# Minibinder mutations against an SbsA Ig-like domain

Target, an SbsA Ig-like domain-containing protein from a Syntrophomonadaceae bacterium: MAGNLRLINSFPPTGADDVPRTRSGLVQLRFSQDVVSDQRIWNHNMRQIQAFQNLLRIPIRVRHLRRCPNFIFVLLDVPLLQNTHYKVVVLPDLMSTSGQKLGTTEVVFFDTGPCVNIPG

Starting design, a 79-residue minibinder: EEEDEEDDFDFDFDSLDPEEIEDLAEIAEEMDEAFSDADYKKYLKYMIKNDDENDGDTGEFIKIFRFLRRFARKKKGKR

The predicted pose of the binder on its target:
């Protein structure tokens, strides 16, 4: 009966296209429970997130705010390329502060713009 | 008739403990470097458009994004 922790949604939402190309990327992950307020759990959870540009693993910075304990902020530490596929992967061992595990691999993916309609 | 000039987005920096301020400052600074003024407007416009079209609660993402930008600006202004 365990496992009430889940990824509720994200921004960009998974499947998004025409995401603005910025000098770096931000992905906000919203969970159903507190995933940050305990330092040991936070240190563990930071290691449960990966990101990819196409198929290449890219560096990230993982951040939190105490006032938003069910959010994790992932900064994609590369300049975003146009018309490119990005993934943020959250591993099943991510835990809430109540000790519940996510239990599944969750993938948020999006494509940057300009999409297919822009020459170049 | 609602005009949000300064902020109804209430938080009280002066009540945050040093660790909260440090964490907040770090992400806000990183976002300020990642998002030029033009990038911020474009991304915020994209976020607002998504709020109209999706079932998720994009409004909270928007509030946090605006909050981080405002914090970064106030921090710089206080220096």
């Amino acid at each position: 009966m365990a496992g009430n922790l889940r990824l509720i949604n994200s921004f960009p939402p998974t499947g998004a296209d025409d995401v603005p190309r910025t000098r770096s990327g931000l992905v906000q992950l919203r969970f159903s429970q507190d995933v940050v307020s305990d330092q040991r759990i936070w240190n563990h959870n930071m290691r449960q997130i990966q990101a990819f540009q196409n198929l290449l693993r890219i560096p990230i910075r993982v951040r939190h705010l105490r006032r938003c304990p069910n959010f994790i902020f992932v900064l994609l530490d590369v300049p975003l390329l146009q018309n490119t596929h990005y993934k943020v992967v959250v591993l099943p061992d991510l835990m809430s502060t109540s000790g519940q595990k996510l239990g599944t691999t969750e993938v948020v993916f999006f494509d940057t713009g300009p999409c297919v309609n822009i020459p170049g | 008739e609602e005009e949000d000039e300064e902020d109804d987005f209430d938080f009280d920096f002066d009540s945050l403990d040093p660790e909260e301020i440090e964490d907040l400052a770090e992400i806000a600074e990183e976002m300020d470097e990642a998002f030029s003024d033009a990038d911020y407007k474009k991304y915020l416009k994209y976020m607002i458009k998504n709020d109209d079209e999706n079932d998720g609660d994009t409004g909270e993402f928007i509030k946090i994004f605006r909050f981080l930008r405002r914090f970064a600006r106030k921090k710089k202004g206080k220096r």

The target site combined hydrophobic strand residues (Phe11, Leu26, Phe71, Phe73, Leu75), a loop running from Pro12 to Ser24, and an arginine-rich stretch including Arg61, Arg63, Arg66 and Arg67. The binder's acidic helix 2 lay along these arginines, while helices 3 and 4 surrounded target Phe11.

All structures and binding changes here were computed rather than measured. Each variant was made from, and compared with, the working design, the best one up to that point.

## 1. F35Q+M47F

The F35Q+M47F variant was predicted to bind the target far worse. Binder Phe35 had rested against target Thr22 and Leu26, and binder Met47 against target Phe11. The variant could not be placed reliably, so its contacts are unknown. A polar glutamine may have weakened the hydrophobic patch, or a rigid ring may have fitted poorly where methionine could flex.

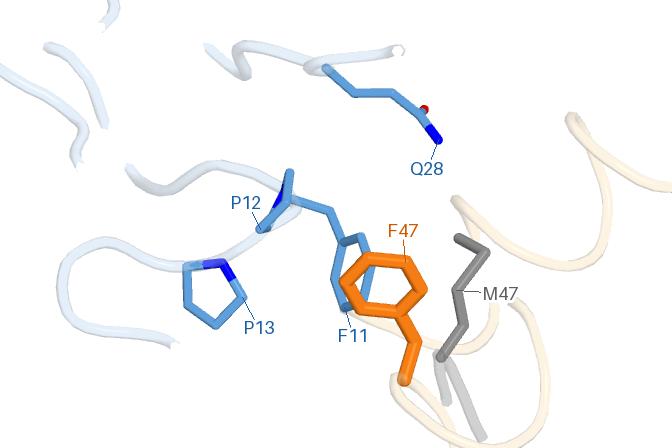
M47F near target Phe11, Pro12, Pro13 and Gln28, with the variant laid onto the earlier pose, the old side chain gray, the new one orange and target residues blue. In every panel, a dashed line is a polar contact in that particular model; the description keeps to bonds found in a majority of the models.

## 2. D23A+Y43F

With D23A+Y43F, predicted binding got worse. Binder Ala23 only grazed target His64, which aspartate had packed against. Binder Phe43 still met target Phe11 and Pro20 but lacked the hydroxyl to hydrogen-bond with the Leu26 backbone. Binder Ile27 and Met31 also lost contact with target Phe73 and Leu26, respectively. New salt bridges elsewhere apparently did not compensate, and either mutation could have been responsible.

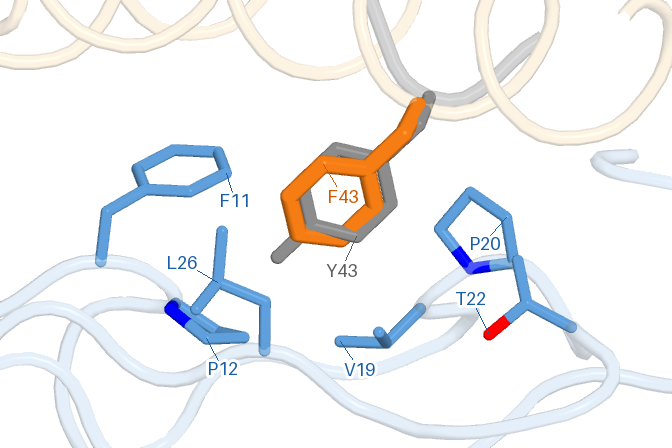
Y43F beside target Phe11, Pro20 and Leu26.

## 3. T58F

For T58F, the computed verdict was a gain. In binder helix 4, threonine had touched target Phe11, whereas phenylalanine reached Pro13 as well. Aromatic rings pack well against proline, and the larger side chain probably covered more of this nonpolar patch. Binder Leu16 and Glu20 also picked up contacts with target Arg67. This variant became the working design.

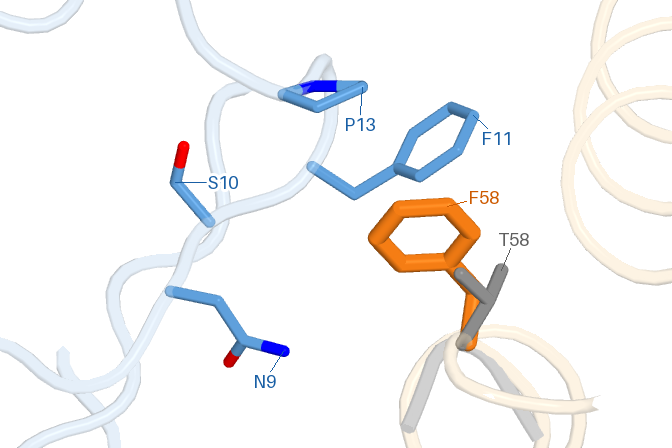
T58F with target Asn9, Ser10, Phe11 and Pro13.

## 4. E30D

E30D appeared to have no real effect on predicted binding. The shorter aspartate in binder helix 2 stopped packing against target Arg63, but kept the salt bridges to Arg61 and Arg63 and the contact with Leu75. Binder Glu33 also paired with Arg61. Either acid seemed able to reach these flexible arginines, and the working design kept Glu30.

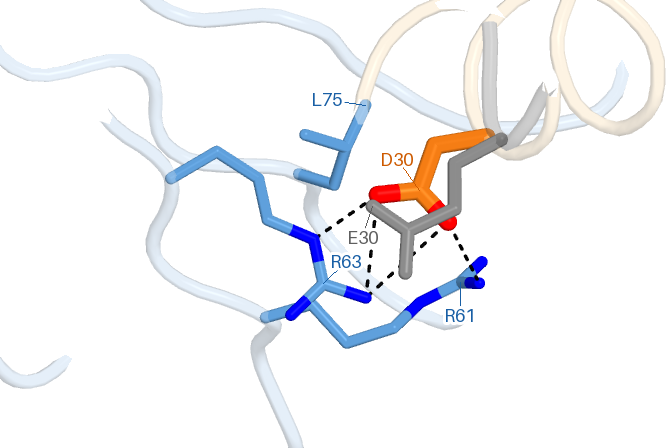
E30D facing target Arg61, Arg63 and Leu75.

## 5. E30D+K42E

The E30D+K42E variant was expected to bind about as well as the working design. Binder Asp30 behaved as before. In helix 3, Glu42 retained the lysine's packing on target Pro20 but not its hydrogen bond to the Arg21 backbone. Binder Asp39 also lost its bond to the target Arg23 backbone. These polar links to the loop seemed dispensable.

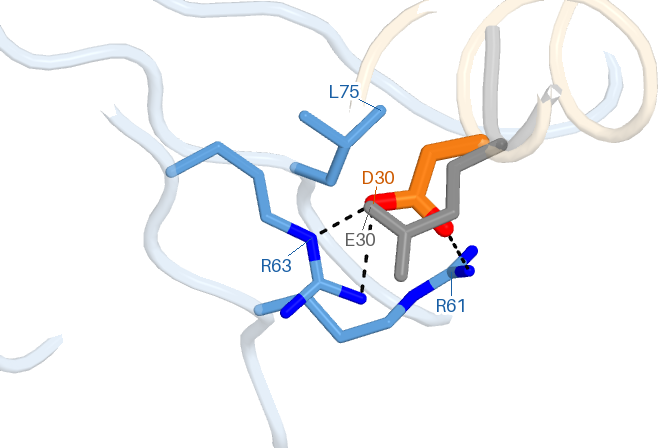
E30D among target Arg61, Arg63 and Leu75.

## 6. E33Y+I64V

When it came to E33Y+I64V, modelled binding stayed about where it was. Binder Glu33 had only brushed target Arg23 and Arg61, while Tyr33 packed on Arg23 and made a backbone hydrogen bond with it. In helix 4, the smaller Val64 kept target Phe73 but let go of Cys68 and Phe71. A gain and a loss may have cancelled, or both may have been minor.

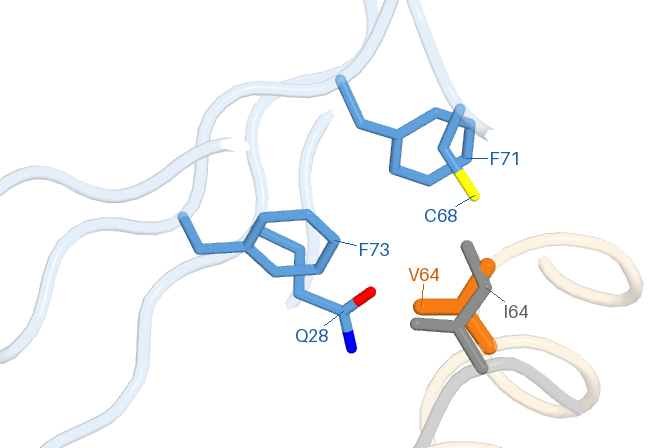
I64V near target Cys68, Phe71 and Phe73.

## 7. E33L+K42L

The prediction for E33L+K42L was a loss. Binder Leu33 hardly reached target Arg23, and Leu42 gave up the bond to the Arg21 backbone and most of the contact with Pro20. Backbone hydrogen bonds from binder Asp39 to target Arg23 and from binder Phe61 to target Gln28 also went. Since variant 5 had tolerated losing the Arg21 and Arg23 bonds, poorer packing or newly exposed hydrophobic side chains seemed likelier causes.

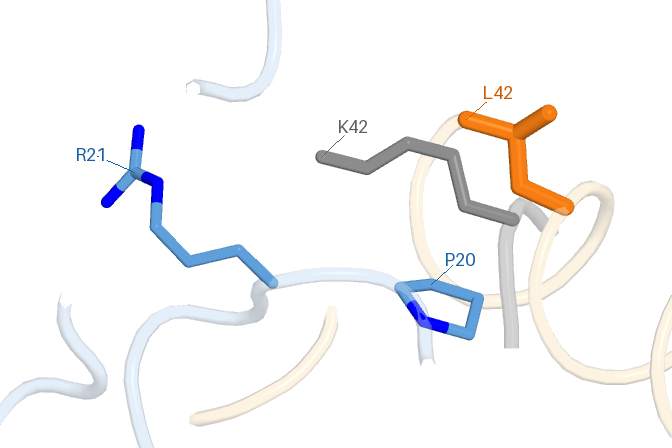
K42L next to target Pro20 and Arg21.

## 8. F11V

F11V appeared to leave predicted binding essentially unchanged. The binder's own Phe11, in a loop, had no lasting contact with the target, and valine only skimmed target Arg67. Binder Phe9 and Phe67 moved against that arginine as Leu16 left it, suggesting interchangeable contacts at this edge.

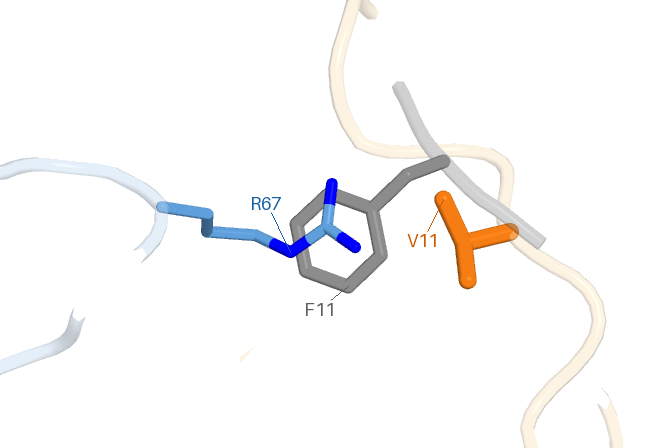
Binder mutation F11V near target Arg67.

## 9. F11L+E30D

The F11L+E30D variant was modelled as binding about the same. Like phenylalanine, leucine at binder position 11 formed no persistent contact. Binder Asp30 again held the salt bridges to target Arg61 and Arg63, so the charge pairing survived with little else altered.

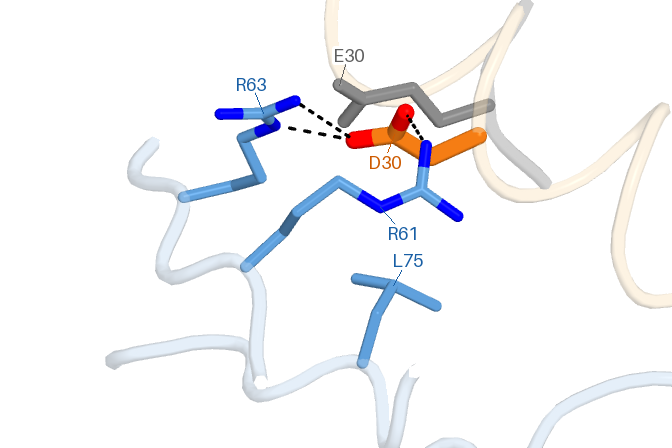
E30D alongside target Arg61, Arg63 and Leu75.

## 10. E20D

With E20D, predicted binding held roughly steady. Shortening this helix 2 acid removed its packing against target Arg66 but preserved its salt bridge to Arg67. Binder Ile27 also slipped off target Leu65. At position 20, charge may have mattered more than length.

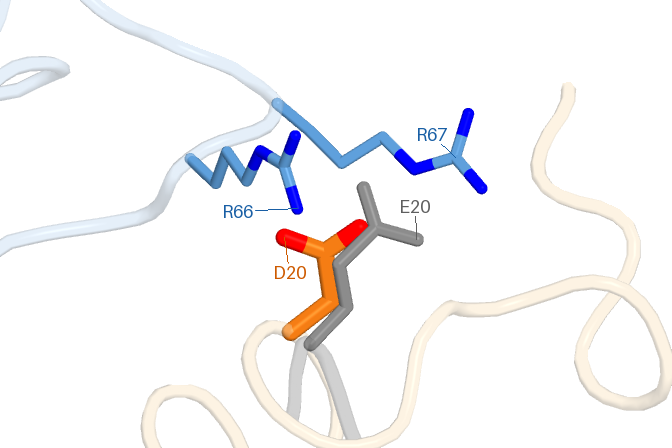
E20D beside target Arg66 and Arg67.

## 11. D39G+F61A

The computed verdict on D39G+F61A was neutral. Binder Gly39 lost the aspartate's contacts with target Thr22 and Arg23. Binder Phe61 had spread across target Asn9, Ser10, Phe11, Gln28, Arg30 and Phe71, yet alanine retained only the backbone hydrogen bond to Gln28. Binder Asp57 and Phe58 gained contacts with target Asn9, which may have helped, but the contacts did not really explain why so much lost packing was tolerated.

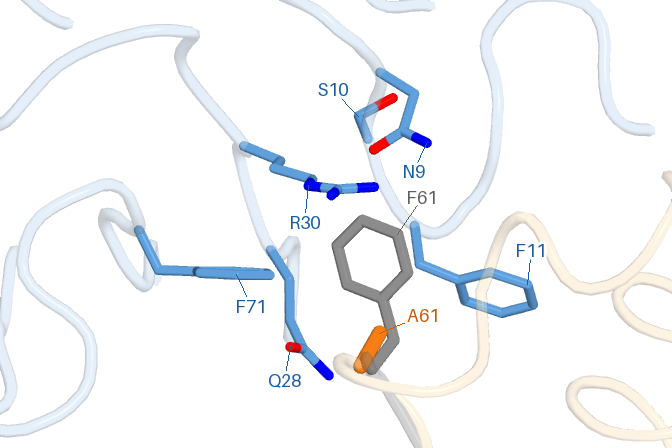
F61A over target Asn9, Phe11, Gln28, Arg30 and Phe71.

## 12. I27L+D39Q

I27L+D39Q appeared to improve predicted binding. In binder helix 2, Leu27 met the same target residues as isoleucine: Arg63, Leu65 and Phe73. In helix 3, Gln39 stayed against target Thr22 but dropped the bond to the Arg23 backbone. No new contact accounted for the gain. Leucine may have fitted more snugly, and both new residues generally suit helices better than the old ones, but neither was tested alone. Both were carried into the working design.

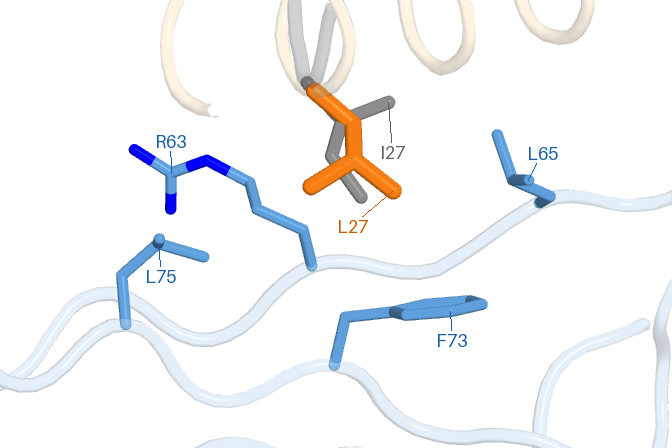
I27L with target Arg63, Leu65, Phe73 and Leu75.

## 13. E33R+F58L

The E33R+F58L variant was predicted to bind much more weakly. Binder Arg33 placed a positive charge close to target Arg61, where glutamate had made no firm contact. Binder Leu58 lost the phenylalanine's hold on target Phe11 and Pro13, and binder Tyr46 lost its hydrogen bond to the target Asp17 backbone. Charge repulsion and lost aromatic packing were both plausible causes, and their shares could not be separated.

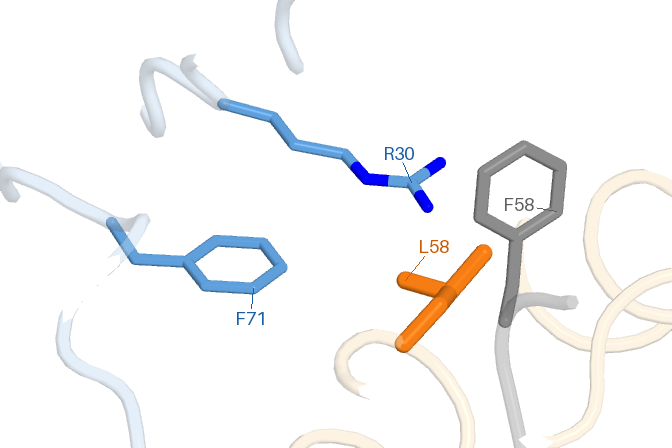
F58L with target Arg30 and Phe71, the old binder laid onto the new pose.

## 14. L68V

For L68V, expected binding stayed about level. Leucine and valine at this helix 4 position each made only marginal contact with target Leu65, so there was probably little to lose. Binder Leu16 returned to target Arg67 without evident benefit.

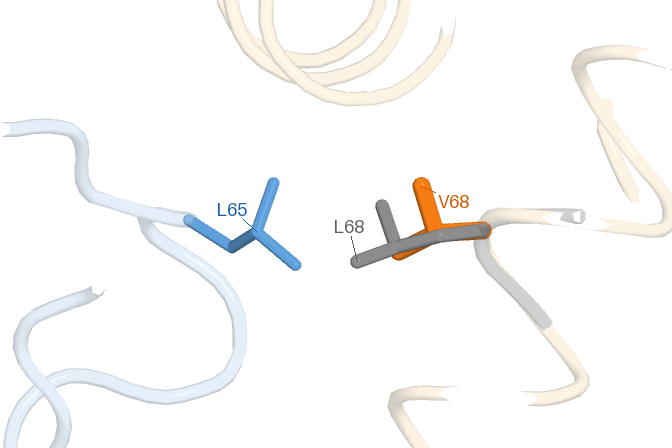
L68V near target Leu65.

## 15. E20D+E30D

E20D+E30D came out neutral in the prediction. Binder Asp20 traded packing on target Arg66 for packing and a salt bridge with Arg67. Binder Asp30 packed less against target Arg61 but stayed paired with it and Arg63. New contacts from binder Ser15 and Asp23 to the target's Leu65–Arg67 loop brought no clear advantage.

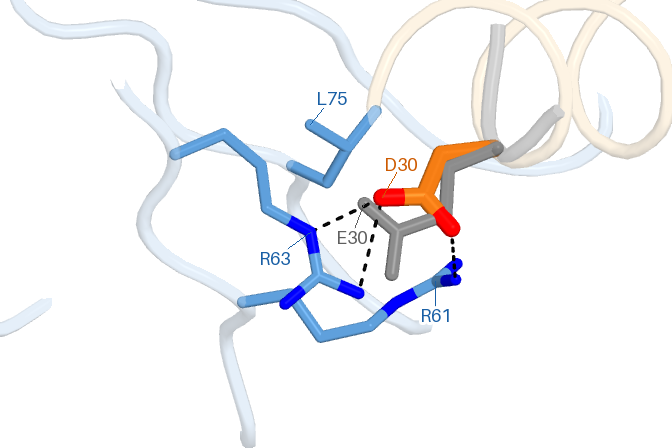
E30D opposite target Arg61, Arg63 and Leu75.

## 16. E5D+E30D

E5D+E30D appeared to make no appreciable difference to predicted binding. Neither acid at position 5, in binder helix 1, engaged the target consistently. Binder Asp30 reproduced the glutamate's contacts with target Arg61, Arg63 and Leu75. The working design was retained.

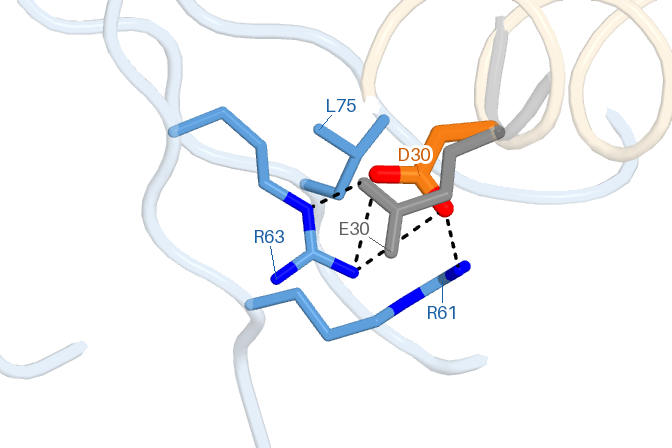
E30D against target Arg61, Arg63 and Leu75.

## The final design and what the target wants

The best design carried I27L+D39Q+T58F and was predicted to bind far better than the start, with a confidently modelled interface.

Final sequence: EEEDEEDDFDFDFDSLDPEEIEDLAELAEEMDEAFSDAQYKKYLKYMIKNDDENDGDFGEFIKIFRFLRRFARKKKGKR

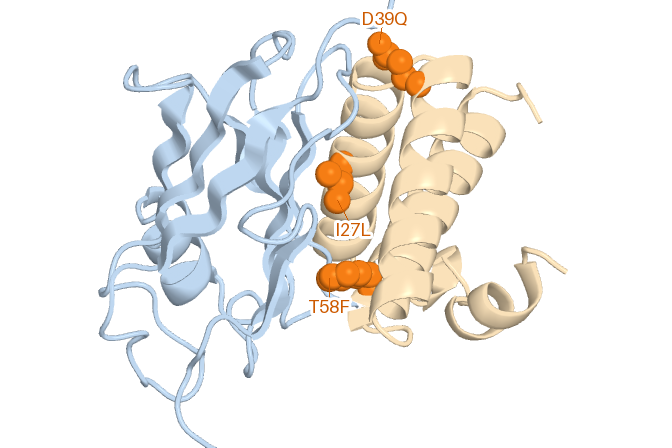
The final complex, with the target pale blue, the binder pale orange and side chains that differ from the start as orange spheres.

The predictions favored aromatic cover over target Phe11, Pro13 and Pro20. The clearest evidence was binder Phe58, the only mutation to improve predicted binding on its own, with Tyr43, Tyr46 and Met47 completing the cluster. Binder Phe61 made broad contact too, although alanine was tolerated there alongside D39G.

Hydrophobic side chains also carried the neighbouring surface: binder Leu24 and Leu27 on target Leu65, Leu27 and Ile64 on Phe73, and Met31, Phe35 and Phe65 on Leu26. Leu27 was favored as a pair with Gln39, which lay against target Thr22.

Acids at binder positions 19, 23, 26 and 30 complemented target Arg66, Arg63 and Arg61. Aspartate and glutamate served about equally at positions 20 and 30, and the substitutions tried at peripheral positions 5, 11 and 68 changed little.

The predictions argued against the mutations that put positive charge near target Arg61 and shrank binder Phe58, replaced Phe35 and Met47, removed the polar groups of Asp23 and Tyr43, or put leucines at positions 33 and 42. Each of these warnings applies to a pair, since none of its members was tested alone.